# Shaping an antibody Fv against a terminase small subunit

The starting design is an antibody Fv that sits across several helices and both chain ends of its target, the terminase small subunit from Streptomycetaceae. Every structure here is computed, and every statement about binding is inferred from those models, with nothing measured.

Target: MAYYELAKSYRLAQATRTGKKNAKRNIRLHDEVATAVNRQMVSDKRMLGLRALKPSHYVDAAITLVREVPVADLIKAADDFRDQHLGEEGGSASANHYSISTKNDEWLDDMMDELLLANTTGLHGHMINVIVQSLLAQLQAEAPA

Starting design: VH: EVQLVESGGGLVQPKGSLKLSCAASGFTFSDYYMNWVRQAPGKGLEWVARIRTGLLGYVTYYADSVKDRFTISRDDSQSMLYLQMNNLKTEDTAMYYCVRGGFDYWGQGTSVTVSS VL: DIQMTQSPASLSASVGETVTITCRASGNIDFVLAWFQQKQGKSPQLLVYNANNLVDGVPSRFSGSGSGTQYSLKINSLQPEDFGSYYCQHDELSSATFGGGTKLEIK

Computed backbone of the complex, before any changes:
Amino acid sequence: MAYYELAKSYRLAQATRTGKKNAKRNIRLHDEVATAVNRQMVSDKRMLGLRALKPSHYVDAAITLVREVPVADLIKAADDFRDQHLGEEGGSASANHYSISTKNDEWLDDMMDELLLANTTGLHGHMINVIVQSLLAQLQAEAPA
Amino acid sequence: EVQLVESGGGLVQPKGSLKLSCAASGFTFSDYYMNWVRQAPGKGLEWVARIRTGLLGYVTYYADSVKDRFTISRDDSQSMLYLQMNNLKTEDTAMYYCVRGGFDYWGQGTSVTVSS
Amino acid sequence: DIQMTQSPASLSASVGETVTITCRASGNIDFVLAWFQQKQGKSPQLLVYNANNLVDGVPSRFSGSGSGTQYSLKINSLQPEDFGSYYCQHDELSSATFGGGTKLEIK
Repeated sequence: MAYYELAKSYRLAQATRTGKKNAKRNIRLHDEVATAVNRQMVSDKRMLGLRALKPSHYVDAAITLVREVPVADLIKAADDFRDQHLGEEGGSASANHYSISTKNDEWLDDMMDELLLANTTGLHGHMINVIVQSLLAQLQAEAPA
Repeated sequence: EVQLVESGGGLVQPKGSLKLSCAASGFTFSDYYMNWVRQAPGKGLEWVARIRTGLLGYVTYYADSVKDRFTISRDDSQSMLYLQMNNLKTEDTAMYYCVRGGFDYWGQGTSVTVSS
Repeated sequence: DIQMTQSPASLSASVGETVTITCRASGNIDFVLAWFQQKQGKSPQLLVYNANNLVDGVPSRFSGSGSGTQYSLKINSLQPEDFGSYYCQHDELSSATFGGGTKLEIK
């Protein structure tokens, strides 16, 4: 399930690297989350033989996996992530540009509107981090021990 | 060791209802998405339903053949997976397996027979 | 949904032979394909995931291969304990799909 979305993100990104179908979005990942992505990516490159695998594929696949998750559950997960990381804001995260599908870019815009209506826009960055962590957990559950 | 134990199968008449249970142990149940898979006598495997983790909103998915008749659910505090089957048809006759996400562990199955 | 066409439906072979089972997807499944073994009266067991990764404890005479829409499970030096049914499977977010199965009978 999660590996298929990762593989599809990889394949579609290869098809669009010369076109305009992917959007670039500025996203702040906490250092622990970015490190977990890189560790997973090194392992998956070896297992799957995908030499051009990038962190963007993980962010894109992660968004795809949560598009059907109720906003209230994502807000709660983001709130829990914030509480677990209090006191880390001063240098624990870095903003980078990630190449994601236009559909996922539009979903992120729609999600920001939902957060605005719920008066919780401060959770947007935390929400993205928990979404990425959720993908990594699902990939690990799909690889037998 | 990981264990999945199904129960609640039996004989039921067409248009009847039945609720299957699966008791999970030996792993952190709440970390895994869970599936039901069925196998009609002498036939192949058919995926029936999936439920995601609580972190992912317990989102559910169903095969078209059972959509609107079957409901998958879970109780993470009891490490239990359920399948509520309503408006049963003879083609629902099968062995029903509880399957952990990743499909690496399967229960022994519980038999459901839908017959008048 | 992706459809999985598995062949052959049945196969007879002698101990020591090499057999190959194939699975074709109706669209690109990007190596996300598993193989299962089911012995008579038992639950299925996962053998191979992501096309070519053997589960720990599976004998090395089993191997998976393929890409795109075409995938294979190869069993070298067939043993008596290898008889049973084999299924391929593709797993997506909203569904999973099994092939029709191959019954392997040992002569």

Numbering is sequential along each chain. Binder residues carry the label VH or VL, and unlabelled residues belong to the target.

VL covers the target's N-terminal stretch from M1 to R11, the hydrophobic pair M47 and L48, and P144 in the C-terminal tail. VH lies against L65, E68 and V69, follows the last helix toward the tail, and also reaches M1. Each step modifies the running best, which is initially the starting design.

## The hydrophobic patches

Step 1. What do VL F31W and VL D91M do together? VL F31, in CDR-L1, rests on A7, L48 and L50. VL D91, in CDR-L3, hydrogen-bonds to the M1 backbone but lies near the like charge of E142.

Prediction: The pair is strongly deleterious and is dropped. Tryptophan keeps the same partners, and methionine touches M1 without the hydrogen bond. Losing that bond may outweigh any relief of repulsion, or the larger ring may fit poorly.

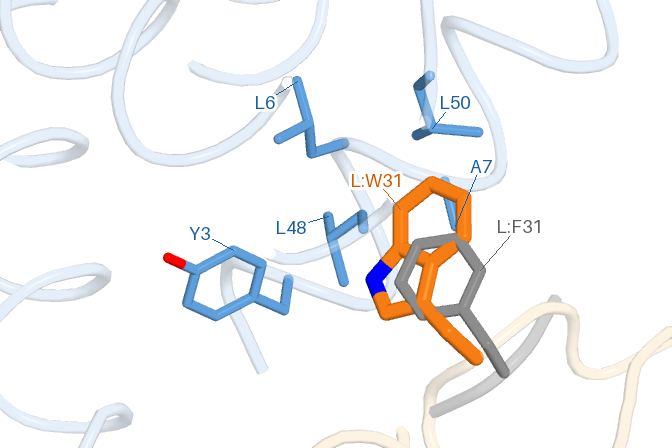
VL F31W with target Y3, L6, A7, L48 and L50, showing the old side chain in gray, the new in orange and the target in blue. Dashes in these pictures mark polar contacts in a single prediction; some don't hold up in repeat predictions, and the text doesn't count them.

Step 2. How do VH L56M and VL Y49V fare? The CDR-H2 leucine touches V69 and Q138, and the framework tyrosine touches M47, A143 and P144.

Prediction: The effect is neutral, so the running best stands. Methionine meets V66, V69 and S134, while valine keeps only P144. A gain at one site may offset a loss at the other.

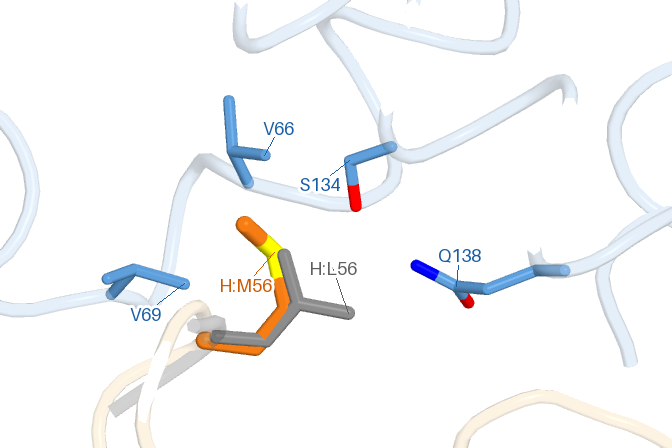
VH L56M with target V66, V69, S134 and Q138.

Step 3. What follows from VL N50Y, where the CDR-L2 asparagine touches L48?

Prediction: The substitution is beneficial and is carried forward. Tyrosine spans Y3, M47 and L48, and its ring probably covers this nonpolar patch better than a small polar amide does.

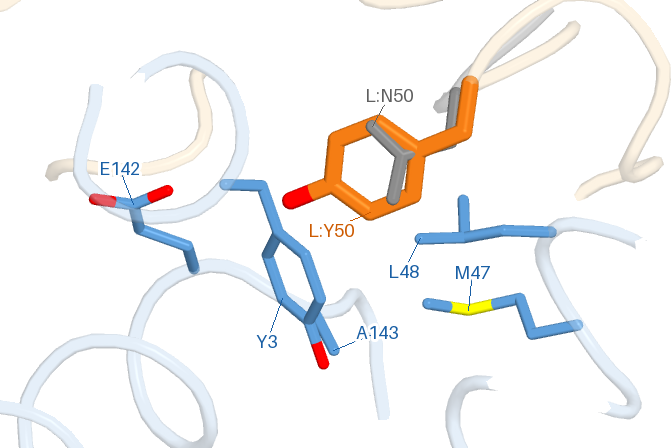
VL N50Y with target Y3, M47, L48, E142 and A143.

## Around the N-terminal helix

Step 4. What happens with VL N28M and VL E92F? VL N28, in CDR-L1, lies against R11, and VL E92, in CDR-L3, against Y4.

Prediction: Predicted affinity is lower, and neither is kept. Both contacts persist and VL F92 adds a backbone hydrogen bond with M1, but VL D91 loses its own. The rearrangement around M1 may be the cost.

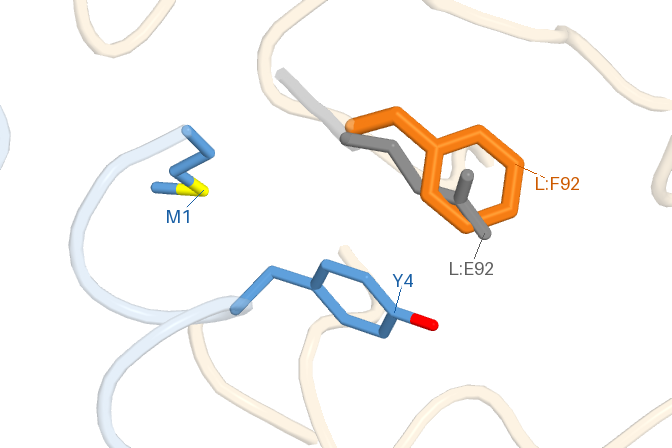
VL E92F with target M1 and Y4.

Step 5. What about VL Y49D with VL L93V? The tyrosine now rests on P144, and the CDR-L3 leucine on M1.

Prediction: The effect is strongly negative, and the pair is discarded. The model cannot place the Fv reliably, so there are no contacts to interpret. A charge beside nonpolar P144 is one plausible cause.

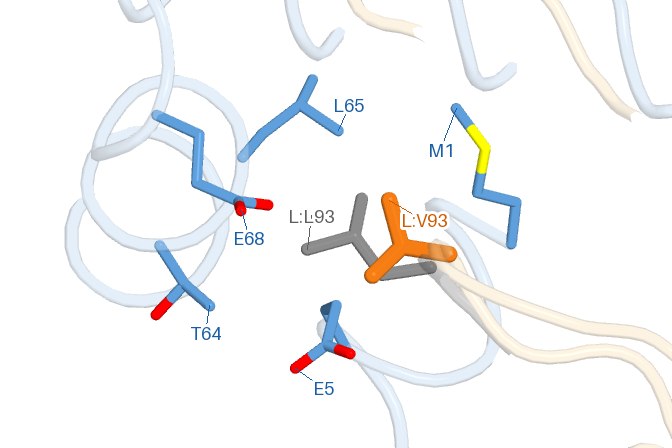
VL L93V, laid onto the earlier design's pose, with target M1, E5, T64, L65 and E68.

Step 6. What does VL D30E change? This CDR-L1 aspartate touches Y4 and A7 and forms a salt bridge with R11.

Prediction: It is neutral, and aspartate stays. Glutamate keeps the salt bridge and also reaches K8, suggesting that either acid can serve R11.

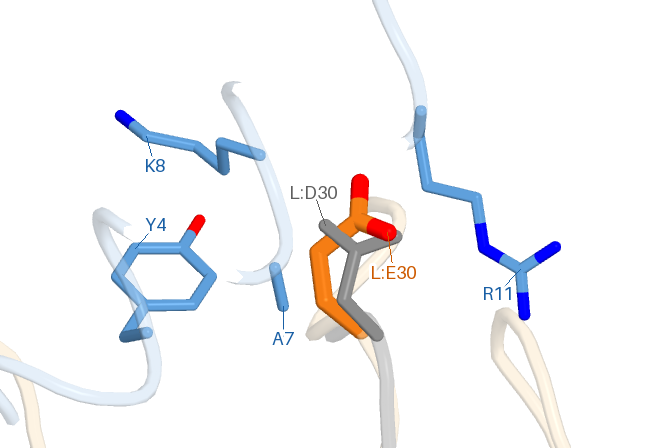
VL D30E with target Y4, A7, K8 and R11.

## The VH footprint and neighboring VL loops

Step 7. How does VH V59T fare, given that this CDR-H2 valine sits against E68?

Prediction: The substitution is deleterious, so valine remains. Threonine only grazes E68. Trading a methyl for a hydroxyl probably weakens packing against the glutamate's carbon chain.

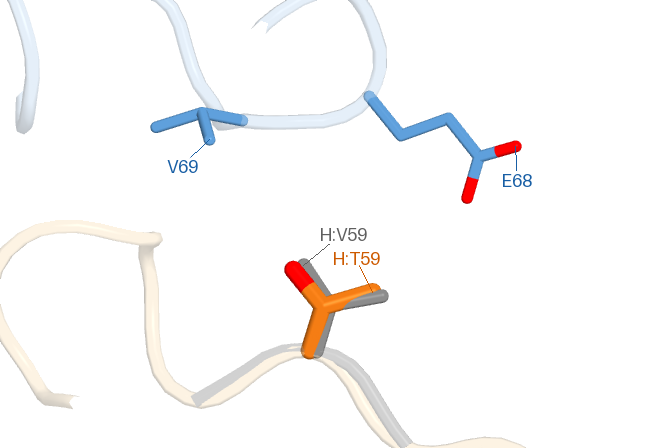
VH V59T with target E68 and V69.

Step 8. What results from VH Y32H with VL Y50N? VH Y32, in CDR-H1, covers A141, while VL Y50 covers Y3, M47 and L48.

Prediction: Predicted affinity is much lower, and both tyrosines stay. Histidine scarcely reaches A141, and asparagine retains only L48. Undoing step 3 likely explains part of the drop, and the VH change may add to it.

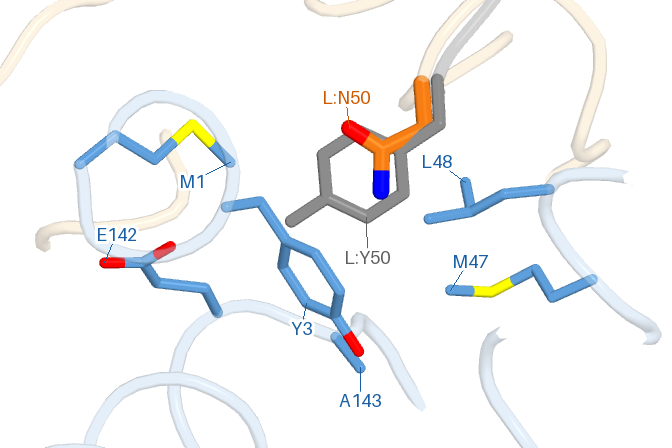
VL Y50N with target M1, Y3, M47, L48, E142 and A143.

Step 9. What do VH L55H and VL D91Y do? The CDR-H2 leucine touches S134, and the aspartate hydrogen-bonds to the M1 backbone.

Prediction: Their effect is negative, and they are set aside. Histidine finds no lasting partner, while tyrosine touches M1 without the bond. As in step 1, the missing bond is a possible cause, though it is not isolated.

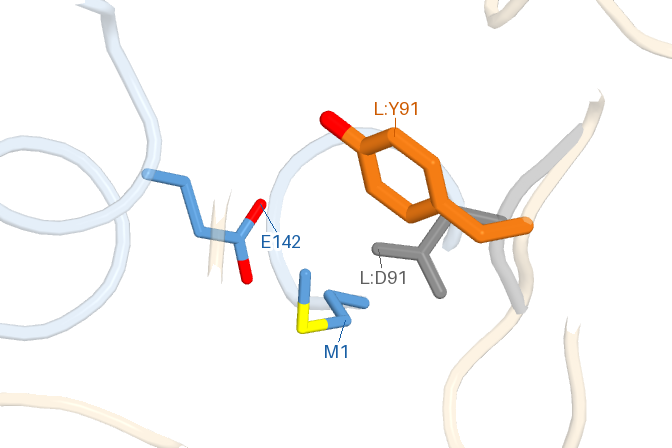
VL D91Y with target M1 and E142.

Step 10. How about VH Y32A with VL Y50W? The first tyrosine contacts A141, and the second Y3, M47 and L48.

Prediction: This pair is strongly deleterious and is not kept. Tryptophan adds M1 and A143, but alanine leaves A141 and VL D91 loses its hydrogen bond. Either uncovering A141 or crowding M1 could outweigh the added contacts.

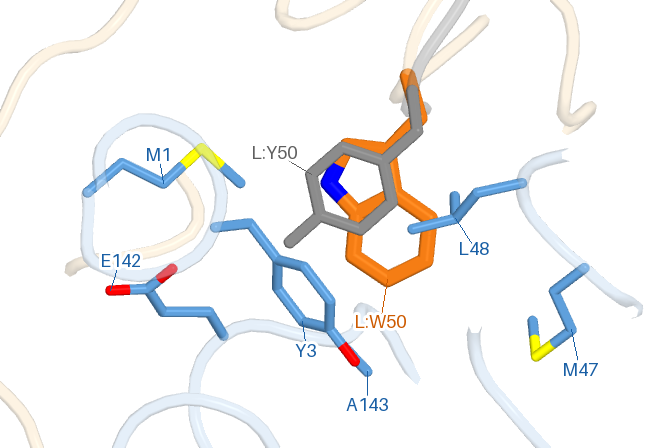
VL Y50W with target M1, Y3, M47, L48, E142 and A143.

## The rim and the target's chain ends

Step 11. What comes of VL D56P and VL E92L? The CDR-L2 aspartate brushes A145, and the glutamate lies against Y4.

Prediction: The effect is strongly negative, leaving the running best unchanged. No dependable binding arrangement emerges. Proline may strain its loop, or removing two acids may matter, but contacts cannot settle this.

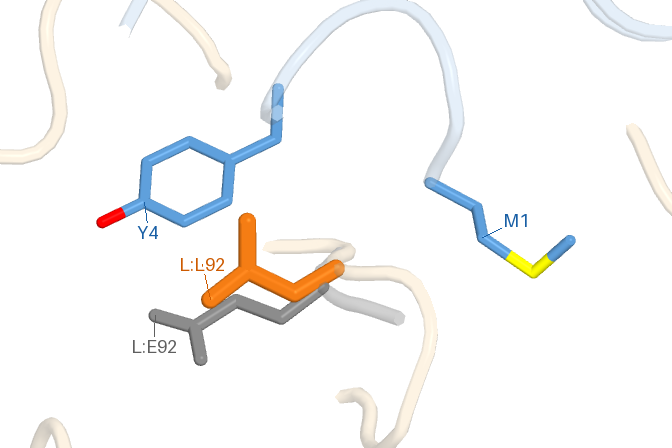
VL E92L, laid onto the earlier design's pose, with target M1 and Y4.

Step 12. What happens with VL N52L and VL L93Y? The CDR-L2 asparagine grazes M47, and the leucine touches M1.

Prediction: Predicted affinity is lower, so both are dropped. VL L52 has no stable contact, and VL Y93 meets L65 instead of M1. VL D91 again loses its hydrogen bond, perhaps because the bulky ring shifts the loop.

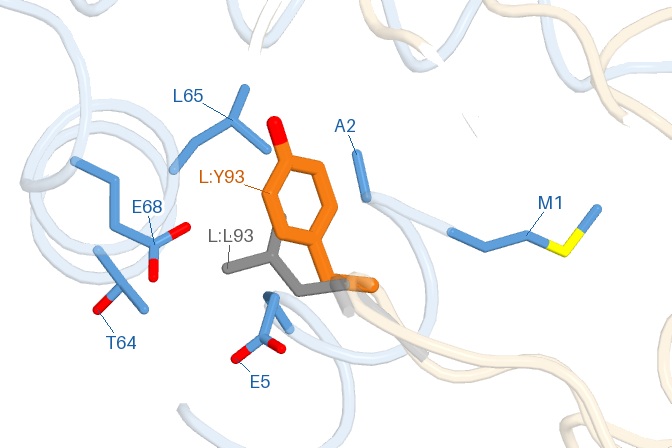
VL L93Y with target M1, A2, E5, T64, L65 and E68.

Step 13. What does VL D30R do, where aspartate touches Y4 and A7 and pairs with R11?

Prediction: It is strongly deleterious and is rejected. The Fv's placement becomes uncertain. Arginine probably replaces attraction to R11 with repulsion, which fits the tolerance for glutamate in step 6.

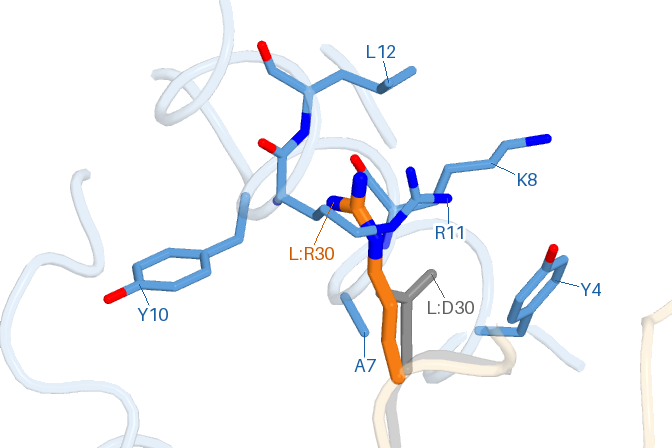
VL D30R, laid onto the earlier design's pose, with target Y4, A7, K8, Y10, R11 and L12.

Step 14. How does VL L93S fare, replacing the leucine against M1?

Prediction: Predicted affinity is about the same, and leucine is retained. Serine hydrogen-bonds to E5, which may compensate for the lost packing.

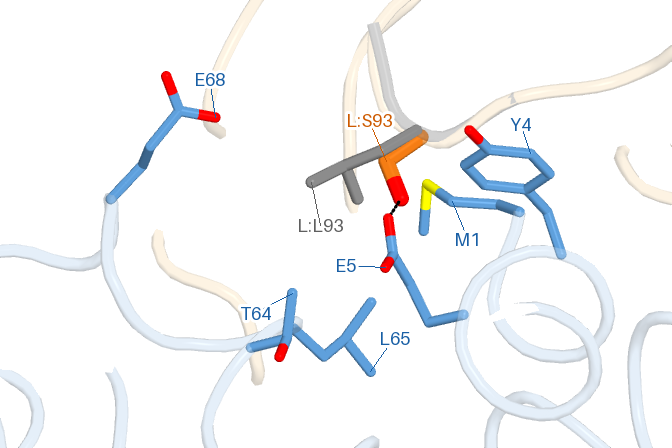
VL L93S with target M1, Y4, E5, T64, L65 and E68.

Step 15. What about VH D31L with VL N28I? The CDR-H1 aspartate just reaches A141, and the asparagine lies along R11.

Prediction: The pair is neutral and is not carried forward. The new residues make the same contacts as the old, so their hydrophobic surface probably finds little more to bury.

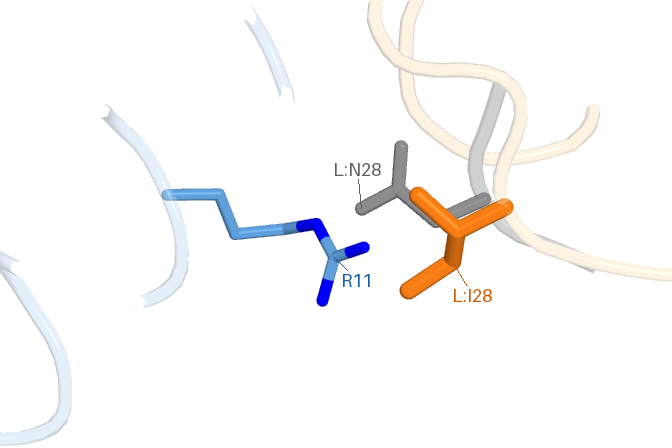
VL N28I with target R11.

## Where M1, M47 and the tail meet

Step 16. What follows from VH Y33S and VL Y50L? VH Y33, in CDR-H1, touches M1, Q138 and E142, while VL Y50 touches Y3, M47 and L48.

Prediction: The effect is positive, and both enter the running best. Serine has no steady partner, but leucine holds the whole patch and adds M1. Leucine may fit more snugly, or the smaller serine may make room around M1; their contributions cannot be separated.

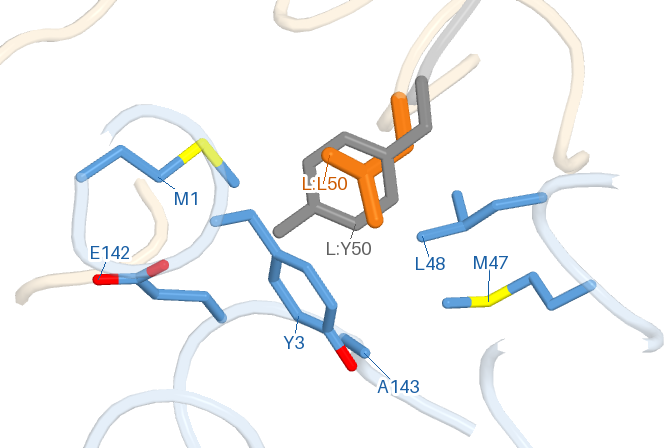
VL Y50L with target M1, Y3, M47, L48, E142 and A143.

Step 17. What do VL Y49W and VL D56E do? The tyrosine now touches A143 and P144 and hydrogen-bonds to the P144 backbone, while the aspartate rests on A145.

Prediction: Predicted affinity is higher, and both are kept. Tryptophan gives up the hydrogen bond but bridges M1, Y3, M47, A143 and P144, while glutamate makes no lasting contact. The broad ring is the likelier contributor, although it is not tested alone.

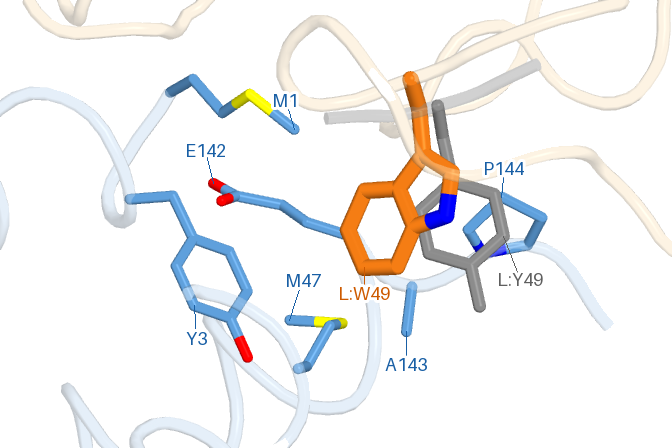
VL Y49W with target M1, Y3, M47, E142, A143 and P144.

## The whole interface

The best design overall comes from step 17. It carries VH Y33S, VL Y49W, VL N50L and VL D56E, and its predicted affinity is much higher than that of the starting design.

Final design: VH: EVQLVESGGGLVQPKGSLKLSCAASGFTFSDYSMNWVRQAPGKGLEWVARIRTGLLGYVTYYADSVKDRFTISRDDSQSMLYLQMNNLKTEDTAMYYCVRGGFDYWGQGTSVTVSS VL: DIQMTQSPASLSASVGETVTITCRASGNIDFVLAWFQQKQGKSPQLLVWLANNLVEGVPSRFSGSGSGTQYSLKINSLQPEDFGSYYCQHDELSSATFGGGTKLEIK

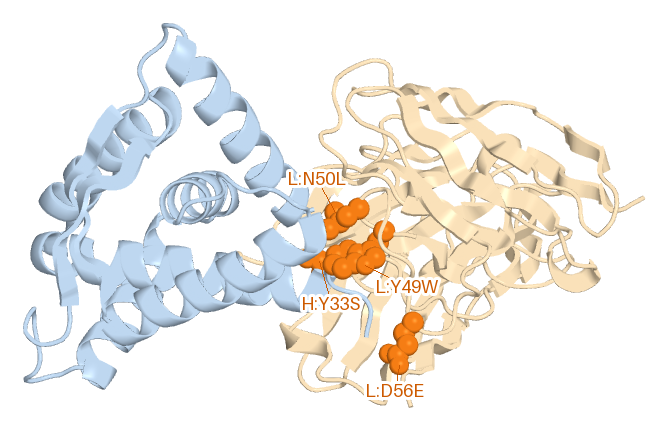
The final complex, with the target in pale blue, the binder in pale orange and side chains that differ from the start as orange spheres.

The predictions favor nonpolar cover over target M1, Y3, M47, L48 and P144. At VL 50, tyrosine improves on asparagine by itself, and leucine does better still when paired with VH Y33S. At VL 49, the best design places a broad aromatic ring between this patch and the tail.

They also favor an acid at VL 30 facing R11, and valine over threonine at VH 59 beside E68. Paired substitutions suggest, less firmly, keeping VL D91 with its hydrogen bond to M1, VL E92 against Y4 and VH Y32 over A141.

The clearest thing to avoid is a positive charge facing R11. A charge at VL 49 and larger hydrophobic residues at VL 91 to 93 are also suspect, since each appears only in pairs predicted to be deleterious.